# Side-chain requirements of a minibinder against a Bacillota multidrug transporter

The site studied here posed a problem of mixed chemistry. On its helices, a tryptophan and several aliphatic side chains lay among charges of both signs, beside a glutamine-rich loop. A binder had to cover the nonpolar surface without leaving nearby polar groups buried and unpaired.

The target was a multidrug transporter from Bacillota, possibly a single domain of it: MEDGRFTKQDWKLFKEKLSGWQEAYMDKLNREYMEILNGEGNPSDKFWHLEKRIKTDKRSPGVQLQLTRTDMVWNIIALINNEVISLEDLNGFSDTLKETVDRILA

The starting design was a helical minibinder of 83 residues: SVEEYRAALRRYLDIFLDRHDLPPALRQGIFLTAEILEILIRKRPDDPEVRAVYRDFVAALEAGTLDEESAERFRARAEALVQ

Here is the predicted structure of the unmutated complex.
């Protein structure tokens, strides 16, 4: 239920944190890609495995996300659902926002 | 199983989003509708309303027939089921 009850502070904080969350997630992805390339198997299998991973991963909210205030709570839920962030990353957000996310995810 | 429904939804979503060059707001709305449905499937897997929205949405993804109007209706149906 996103009816605009969340504070201006929550929106400001979300905008401030998003890029750092996405950079950390993409750093994790880049390490996974290195493991694919360093692993066993034919070079062609590794190449196409990597291509498939990037093709899929670029759609993650950890890689791209339409940043709007209206969708803030659902975007946070998507970030948690896709393991870009955890509930602990919501430290500093309002209790109302944290409680809403907890209830929807429970 | 719940995991089978979730995996299928993700697969059809990925195929649809890969095949269509959508305006960012439309793509985001469709993506979020899928996220809401994944939550609903986990929380209420036997709810006939959840199953109906899931089935209709997956069918639309598979058929490639989502446009702004239908995507908005699916989003509204899914959100209405969230408490």
């Amino acid at each position: 239920m996103e009816d605009g009850r969340f504070t201006k502070q929550d929106w400001k904080l979300f905008k401030e944190k998003l890029s750092g969350w996405q950079e950390a997630y993409m750093d994790k992805l880049n390490r996974e890609y290195m493991e694919i390339l360093n692993g066993e198997g034919n070079p062609s299998d590794k190449f196409w495995h990597l291509e498939k991973r990037i093709k899929t991963d670029k759609r993650s909210p950890g890689v791209q996300l339409q940043l709007t205030r209206t969708d803030m709570v659902w975007n946070i839920i998507a970030l948690i659902n896709n393991e870009v962030i955890s509930l602990e990353d919501l430290n500093g957000f309002s209790d109302t926002l944290k409680e809403t996310v907890d209830r929807i995810l429970a | 199983s719940v995991e089978e429904y979730r995996a299928a939804l993700r697969r059809y979503l990925d195929i649809f989003l890969d095949r269509h060059d959508l305006p960012p707001a439309l793509r985001q709305g469709i993506f979020l509708t899928a996220e809401i449905l994944e939550i609903l499937i986990r929380k209420r897997p036997d709810d006939p309303e959840v199953r109906a929205v899931y089935r209709d949405f997956v069918a639309a993804l598979e058929a490639g027939t989502l446009d702004e109007e239908s995507a908005e209706r699916f989003r509204a149906r899914a959100e209405a089921l969230v408490q």

All structures and binding effects were computed rather than measured, and may be mistaken. Each mutant was made from the best design so far and compared with it. Mutations were always in the binder.

## 1. Position 29

The first mutant had arginine in place of Gly29, a helix 2 residue with no steady target contact. The change was predicted to help binding and was carried forward. Arg29 formed a salt bridge with target Asp71, while the bridges from binder Arg75 to Asp71 and binder Asp18 to target Arg59 disappeared. Position 29 was presumably the better place from which to pair with this acid.

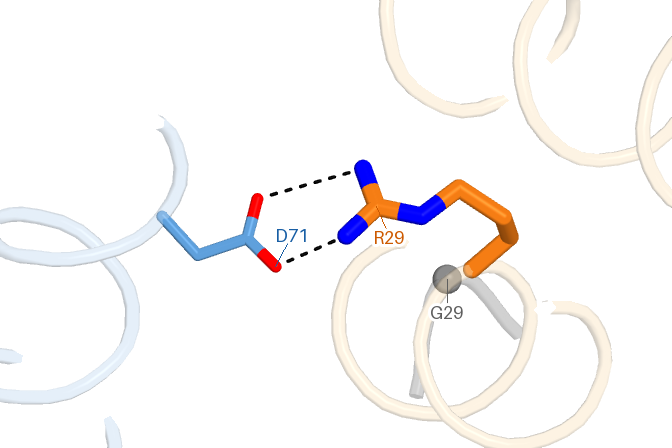
Arginine (orange) in place of Gly29 (gray), with target Asp71 (blue). The close-ups each come from a single predicted structure, whose polar contacts are dashed; only those that persist from model to model count as bonds in the text.

## 2. Position 36

Methionine was put in place of Ile36, which packed against target Trp74 from helix 2. When it was introduced, predicted binding declined. Met36 still met the ring, but binder Ile39 shifted from target Ile104 to Trp74, and binder Glu79 and Gln83 lost contacts. The branched, less flexible isoleucine may have kept this patch in better order.

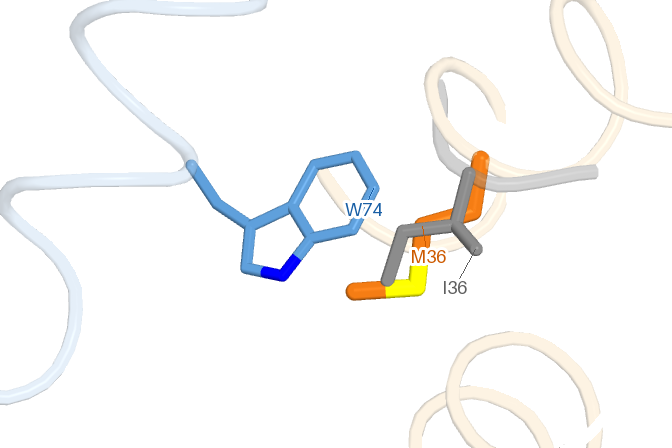
Methionine in place of Ile36, with target Trp74.

## 3. Positions 18, 24, 32 and 42

This mutant had glutamate in place of Asp18, isoleucine in place of Pro24, methionine in place of Leu32 and proline in place of Arg42. On the target, Asp18 had paired with Lys55 and Lys58, and Leu32 had packed against Asp71 and Trp74. Pro24 had grazed Gln66, and Arg42 had grazed Asn81 and Leu105.

The combination greatly reduced predicted binding. Met32 kept its partners and Ile24 lay along the target loop, but Glu18 made no salt bridges and Pro42 no steady contact. The lost charge pairs or a proline within helix 2 could have been responsible.

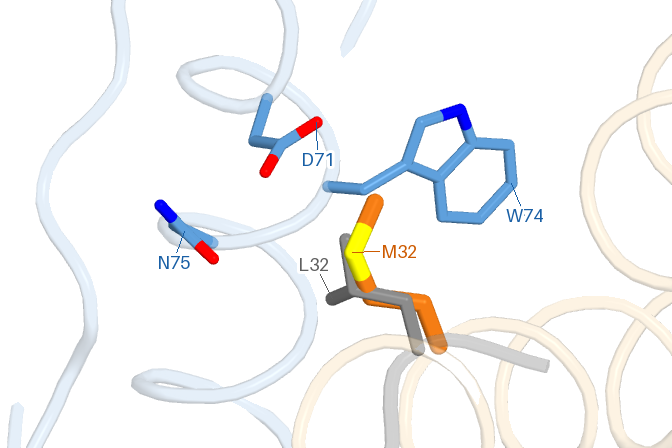
Methionine in place of Leu32, with target Asp71, Trp74 and Asn75.

## 4. Positions 28, 31, 42 and 83

Arginine was placed at Gln28, tyrosine at Phe31, phenylalanine at Arg42 and lysine at Gln83. Gln28 had packed on target Gln66 and hydrogen-bonded to Asp71 and Asn75, while Phe31 had rested on target Pro61 and Ala78. Arg42 had made only glancing contact, and the Gln83 backbone had bonded to target Arg103.

These mutations markedly weakened modelled binding. Tyr31 bonded to the backbone of target Arg59, but Phe42 and Lys83 made little or no contact. Arg28 paired with target Asp71 as Arg29 lost that bridge, suggesting that the arginines competed, although no mutation was isolated.

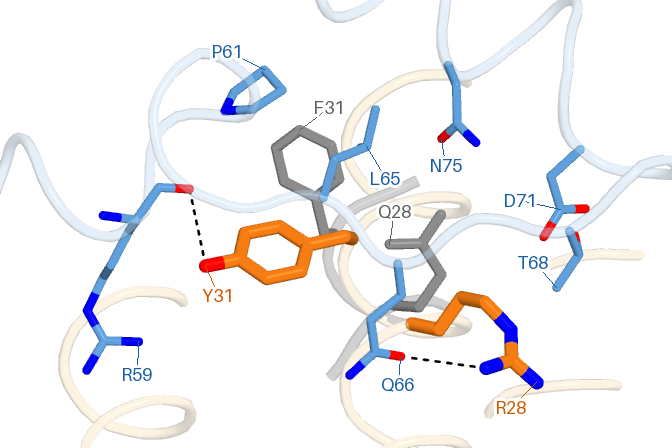
Arginine in place of Gln28 and tyrosine in place of Phe31, with target Arg59, Pro61, Gln66 and Asp71.

## 5. Positions 18, 28, 35 and 42

Glutamate in place of Asp18 and arginine in place of Gln28 returned, with tyrosine in place of Glu35 and alanine in place of Arg42. Asp18, Gln28 and Arg42 had the contacts just described, and Glu35 had packed on target Ala78 and hydrogen-bonded to Asn81 and Asn82. Predicted binding got much worse. The mutant could not be placed reliably on the target, so no contacts were available to explain the loss.

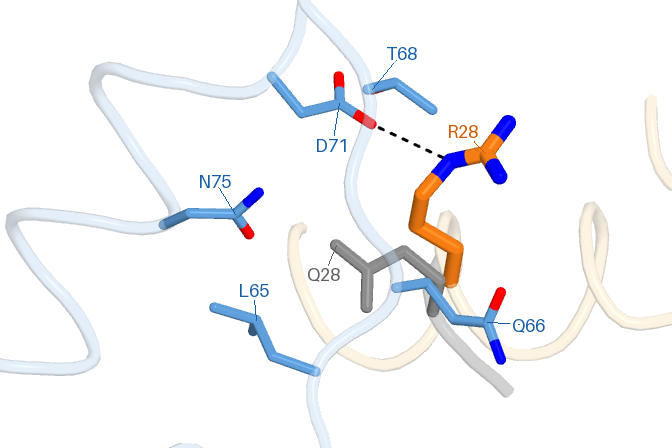
Arginine in place of Gln28, with target Gln66, Asp71 and Asn75.

## 6. Positions 14, 19, 27 and 28

Glutamine took the place of Asp14, glutamate of Arg19, leucine of Arg27 and histidine of Gln28. Asp14 had paired with target Arg59, Arg27 had bonded to target Gln64, and Gln28 had linked target Gln66, Asp71 and Asn75. Arg19 had no steady partner.

For this mutant, predicted binding deteriorated sharply. His28 retained Gln66 and Asp71, but Gln14 only brushed Arg59, and neither Glu19 nor Leu27 engaged the target. Removing several polar anchors together plausibly loosened this end of the interface.

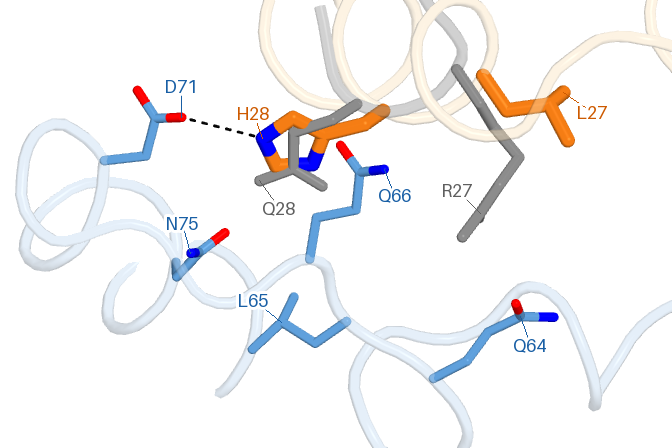
Histidine in place of Gln28 and leucine in place of Arg27, with target Gln64, Gln66 and Asp71.

## 7. Positions 31, 35, 39 and 75

This mutant had glutamine in place of Phe31, threonine in place of Glu35, valine in place of Ile39 and histidine in place of Arg75. On the target, Phe31 had touched Pro61 and Ala78, Glu35 had engaged Ala78, Asn81 and Asn82, and Ile39 had packed on Ile104. Arg75, in helix 4, had only grazed Trp74.

The set was predicted to help binding, and all four mutations were carried forward. Gln31 bonded to the backbone of target Arg59, Thr35 packed on target Ile77 and Ala78, and Val39 kept Ile104, while His75 had no steady partner. Smaller side chains may have let helix 2 settle closer, since binder Leu32 now also packed on target Asn75, but the credit could not be divided.

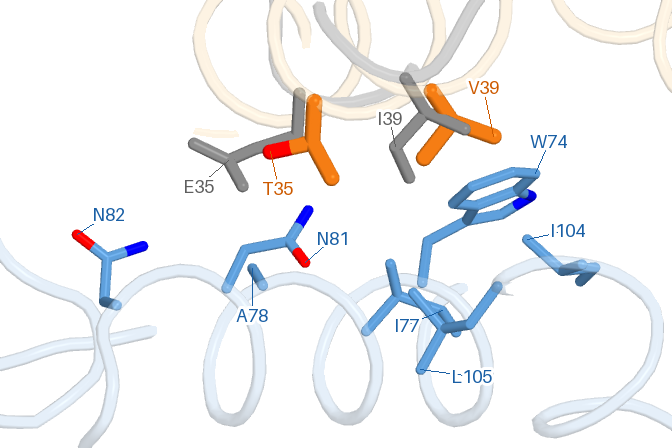
Threonine in place of Glu35 and valine in place of Ile39, with target Ile77, Ala78 and Ile104.

## 8. Position 42

Lysine was put in place of Arg42, which now hydrogen-bonded to the backbone of target Leu105. When it was introduced, predicted binding held steady, and arginine was retained. Lys42 made no steady contact, suggesting that this peripheral bond contributed little.

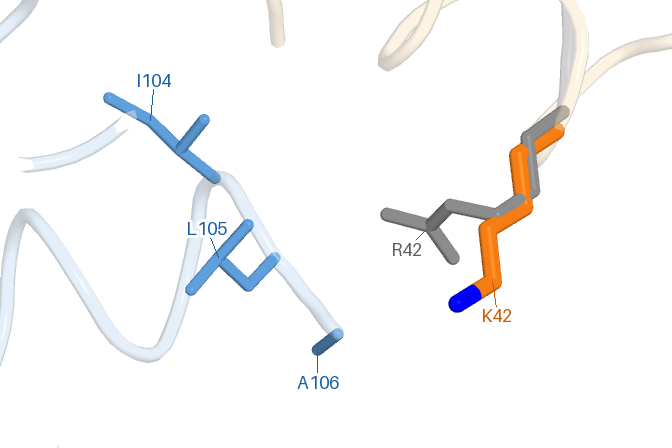
Lysine in place of Arg42, with target Ile104, Leu105 and Ala106.

## 9. Position 14

Glutamate was put in place of Asp14, the helix 1 salt-bridge partner of target Arg59. This did essentially nothing to computed binding and was not adopted. Glu14 only grazed target Thr56 and Arg59, so a nearby negative charge may have sufficed without a close bridge.

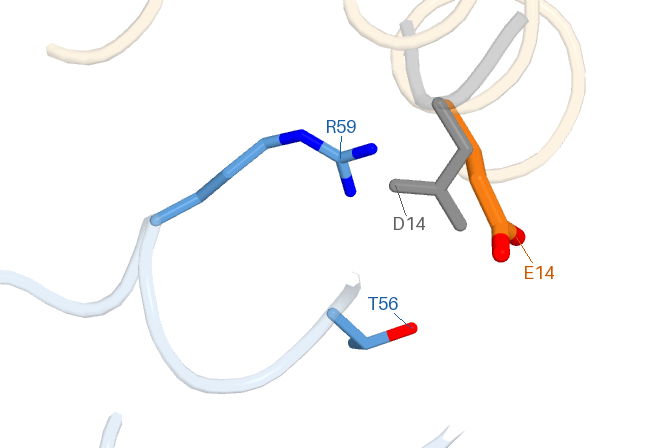
Glutamate in place of Asp14, with target Thr56 and Arg59.

## 10. Position 29

Glutamate in place of Arg29 reversed the charge of the residue paired with target Asp71. The mutation severely weakened predicted binding. Glu29 found no steady partner, and the hydrogen bonds from binder Gln28 to Asp71 and binder Glu79 to target Trp74 were lost. Attraction had probably turned into repulsion, consistent with the earlier gain from arginine.

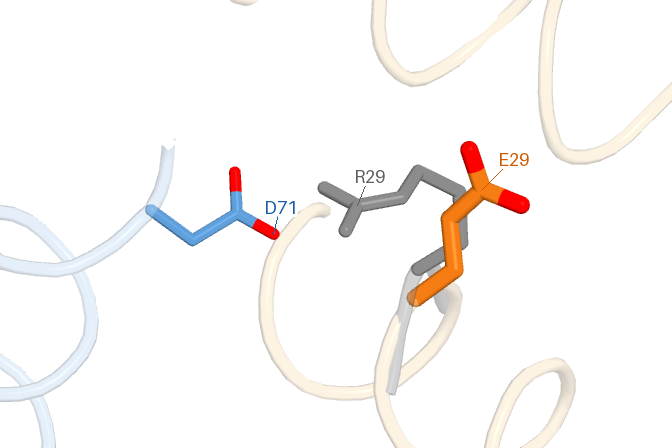
Glutamate in place of Arg29, with target Asp71.

## 11. Positions 14, 24, 32 and 83

Tryptophan took the place of Asp14, leucine of Pro24, threonine of Leu32 and tyrosine of Gln83. Their respective target partners had been Arg59; Gln66; Asp71, Trp74 and Asn75; and Arg103. Modelled binding got far worse. Leu24 kept Gln66, but the new aromatic residues scarcely reached the target, and Thr32 packed only on Trp74. Underfilling the central position may have contributed.

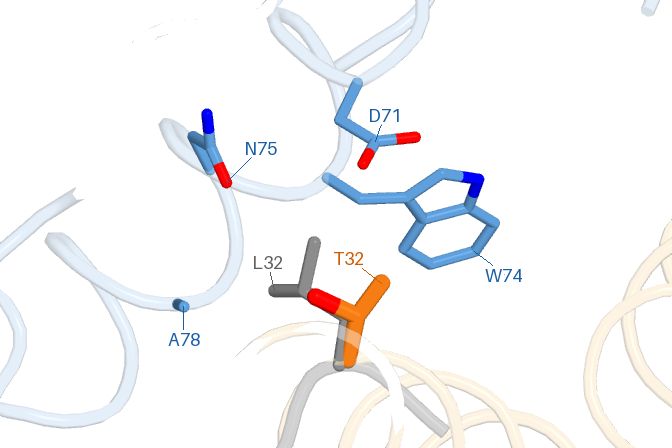
Threonine in place of Leu32, with target Asp71, Trp74 and Asn75.

## 12. Position 32

Arginine alone was put in place of Leu32, which lay against target Asp71, Trp74 and Asn75. For this mutant, predicted binding deteriorated greatly. Arg32 kept Trp74 and formed a salt bridge with Asp71, but Arg29 lost its own, and binder Pro24 and Gln28 lost contacts with target Gln66. A long, charged side chain apparently disrupted a space that leucine fitted well.

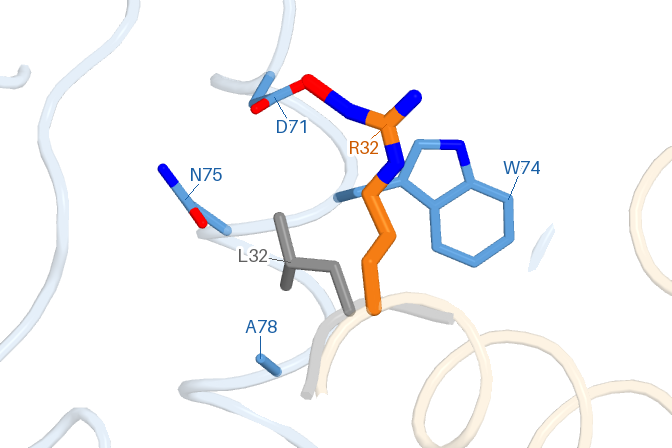
Arginine in place of Leu32, with target Asp71, Trp74 and Asn75.

## 13. Position 79

Leucine was put in place of Glu79, which hydrogen-bonded to target Trp74 from helix 4. The change was predicted to be neutral for binding and was not kept. Leu79 packed on the ring, as did binder Thr35, so nonpolar contact may have compensated for the hydrogen bond.

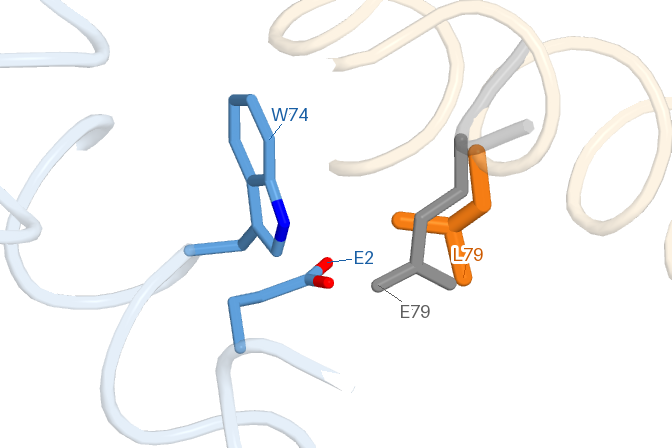
Leucine in place of Glu79, with target Glu2 and Trp74.

## 14. Position 28

Histidine alone was put in place of Gln28, which packed on target Gln66 and bonded to its backbone and to Asp71. When it was introduced, predicted binding declined. His28 kept the Asp71 bond but not the backbone bond, and binder Pro24 and Leu32 lost some packing. A flexible amide seemed better able than a rigid ring to link the target's loop and helix.

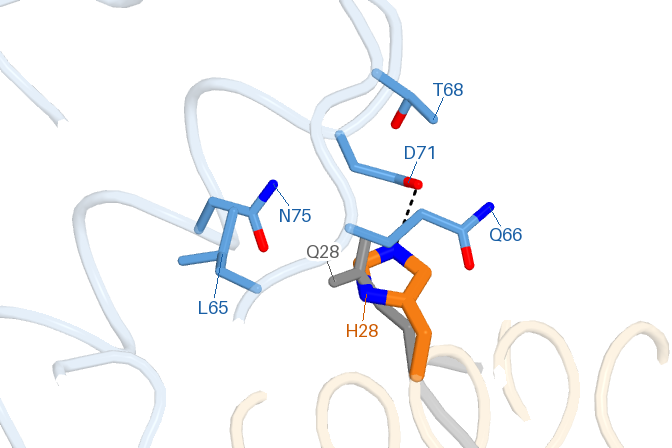
Histidine in place of Gln28, with target Gln66 and Asp71.

## 15. Positions 31, 32, 39 and 42

This mutant had arginine in place of Gln31, phenylalanine in place of Leu32, serine in place of Val39 and tyrosine in place of Arg42. Gln31 and Arg42 had bonded to the target backbone at Arg59 and Leu105, Leu32 had packed around target Trp74, and Val39 on target Ile104. The combination greatly reduced predicted binding. No dependable arrangement of the complex emerged, leaving the cause unresolved.

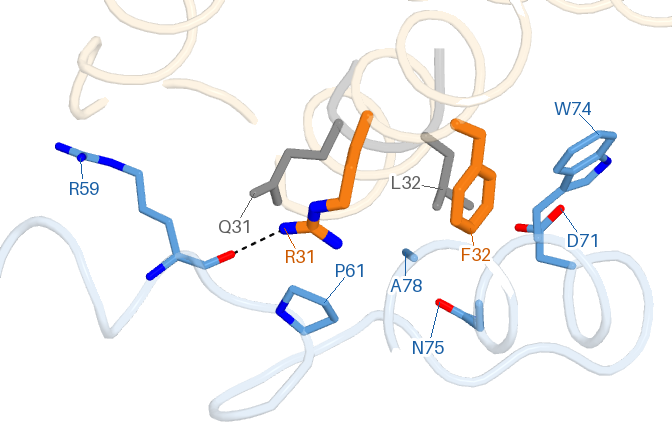
Phenylalanine in place of Leu32 and arginine in place of Gln31, with target Arg59, Asp71 and Trp74.

## 16. Position 79

Tyrosine was put in place of Glu79, the hydrogen-bond partner of target Trp74. It weakened computed binding. Tyr79 packed on target Trp74 and Met1 and bonded to the Met1 backbone, while binder Gln28 lost its bond to target Asp71. Since leucine had been tolerated, the larger ring may have shifted the binder, though the added contacts did not themselves explain the decline.

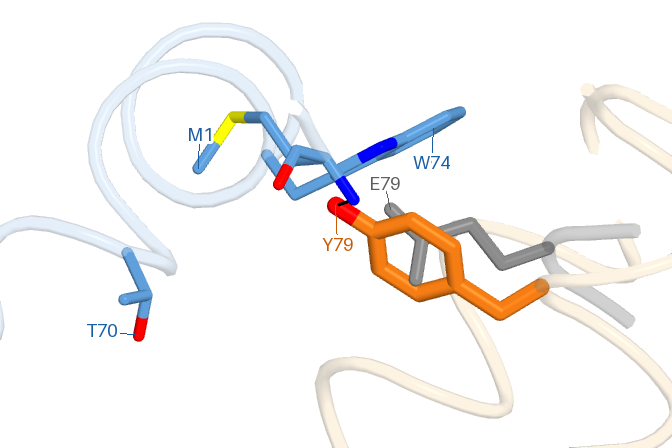
Tyrosine in place of Glu79, with target Met1, Thr70 and Trp74.

## 17. Positions 32, 35, 36 and 82

Asparagine took the place of Leu32, tyrosine of Thr35, tryptophan of Ile36 and tyrosine of Val82. Thr35 had packed on target Ile77 and Ala78, and the others on target Trp74. Predicted binding got much worse, and the binder's position became too uncertain to assign contacts. Aromatic crowding and a polar residue at the centre were both possible causes.

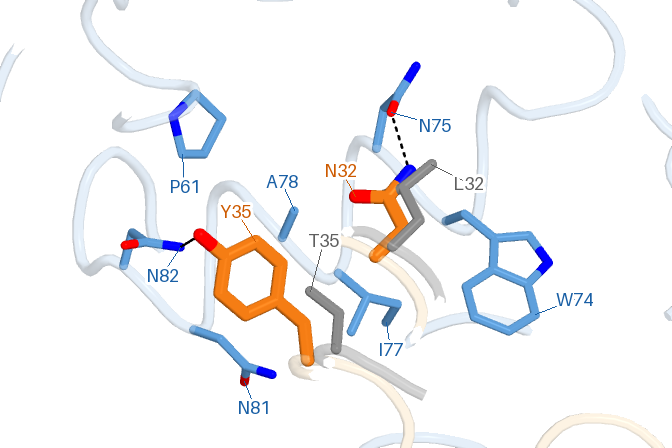
Tyrosine in place of Thr35 and asparagine in place of Leu32, with target Trp74, Ile77 and Ala78.

## The final design and the preferences of the site

The best design overall was mutant 7, which differed from the start by Arg29, Gln31, Thr35, Val39 and His75. It was predicted to bind far better than the starting design, with a confidently modelled interface.

Its sequence was: SVEEYRAALRRYLDIFLDRHDLPPALRQRIQLTATILEVLIRKRPDDPEVRAVYRDFVAALEAGTLDEESAERFHARAEALVQ

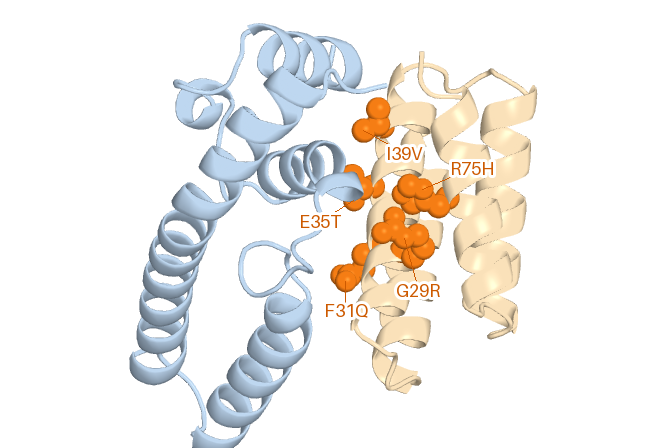
The final complex, with the target in pale blue, the binder in pale orange and side chains that differ from the start as orange spheres.

The predictions favored an interface carried by helix 2, with binder Leu32 and Ile36 providing aliphatic packing against target Trp74. Beside them, target Asp71 was best served by a positive charge at binder position 29 and a glutamine at 28 that also reached the backbone of target Gln66. Polar Gln31 and compact Thr35 and Val39 were favored as part of a set, facing target Arg59, Ile77 and Ala78, and Ile104, respectively.

The edges were more permissive: binder position 14 accepted either acid near target Arg59, position 42 either arginine or lysine, and position 79 either glutamate or leucine. The predictions argued against an acid at 29, arginine at 32, histidine at 28, methionine at 36 and tyrosine at 79. Combinations that added aromatic bulk to helix 2 also fared poorly, as did those in which a new arginine took target Asp71 away from binder Arg29.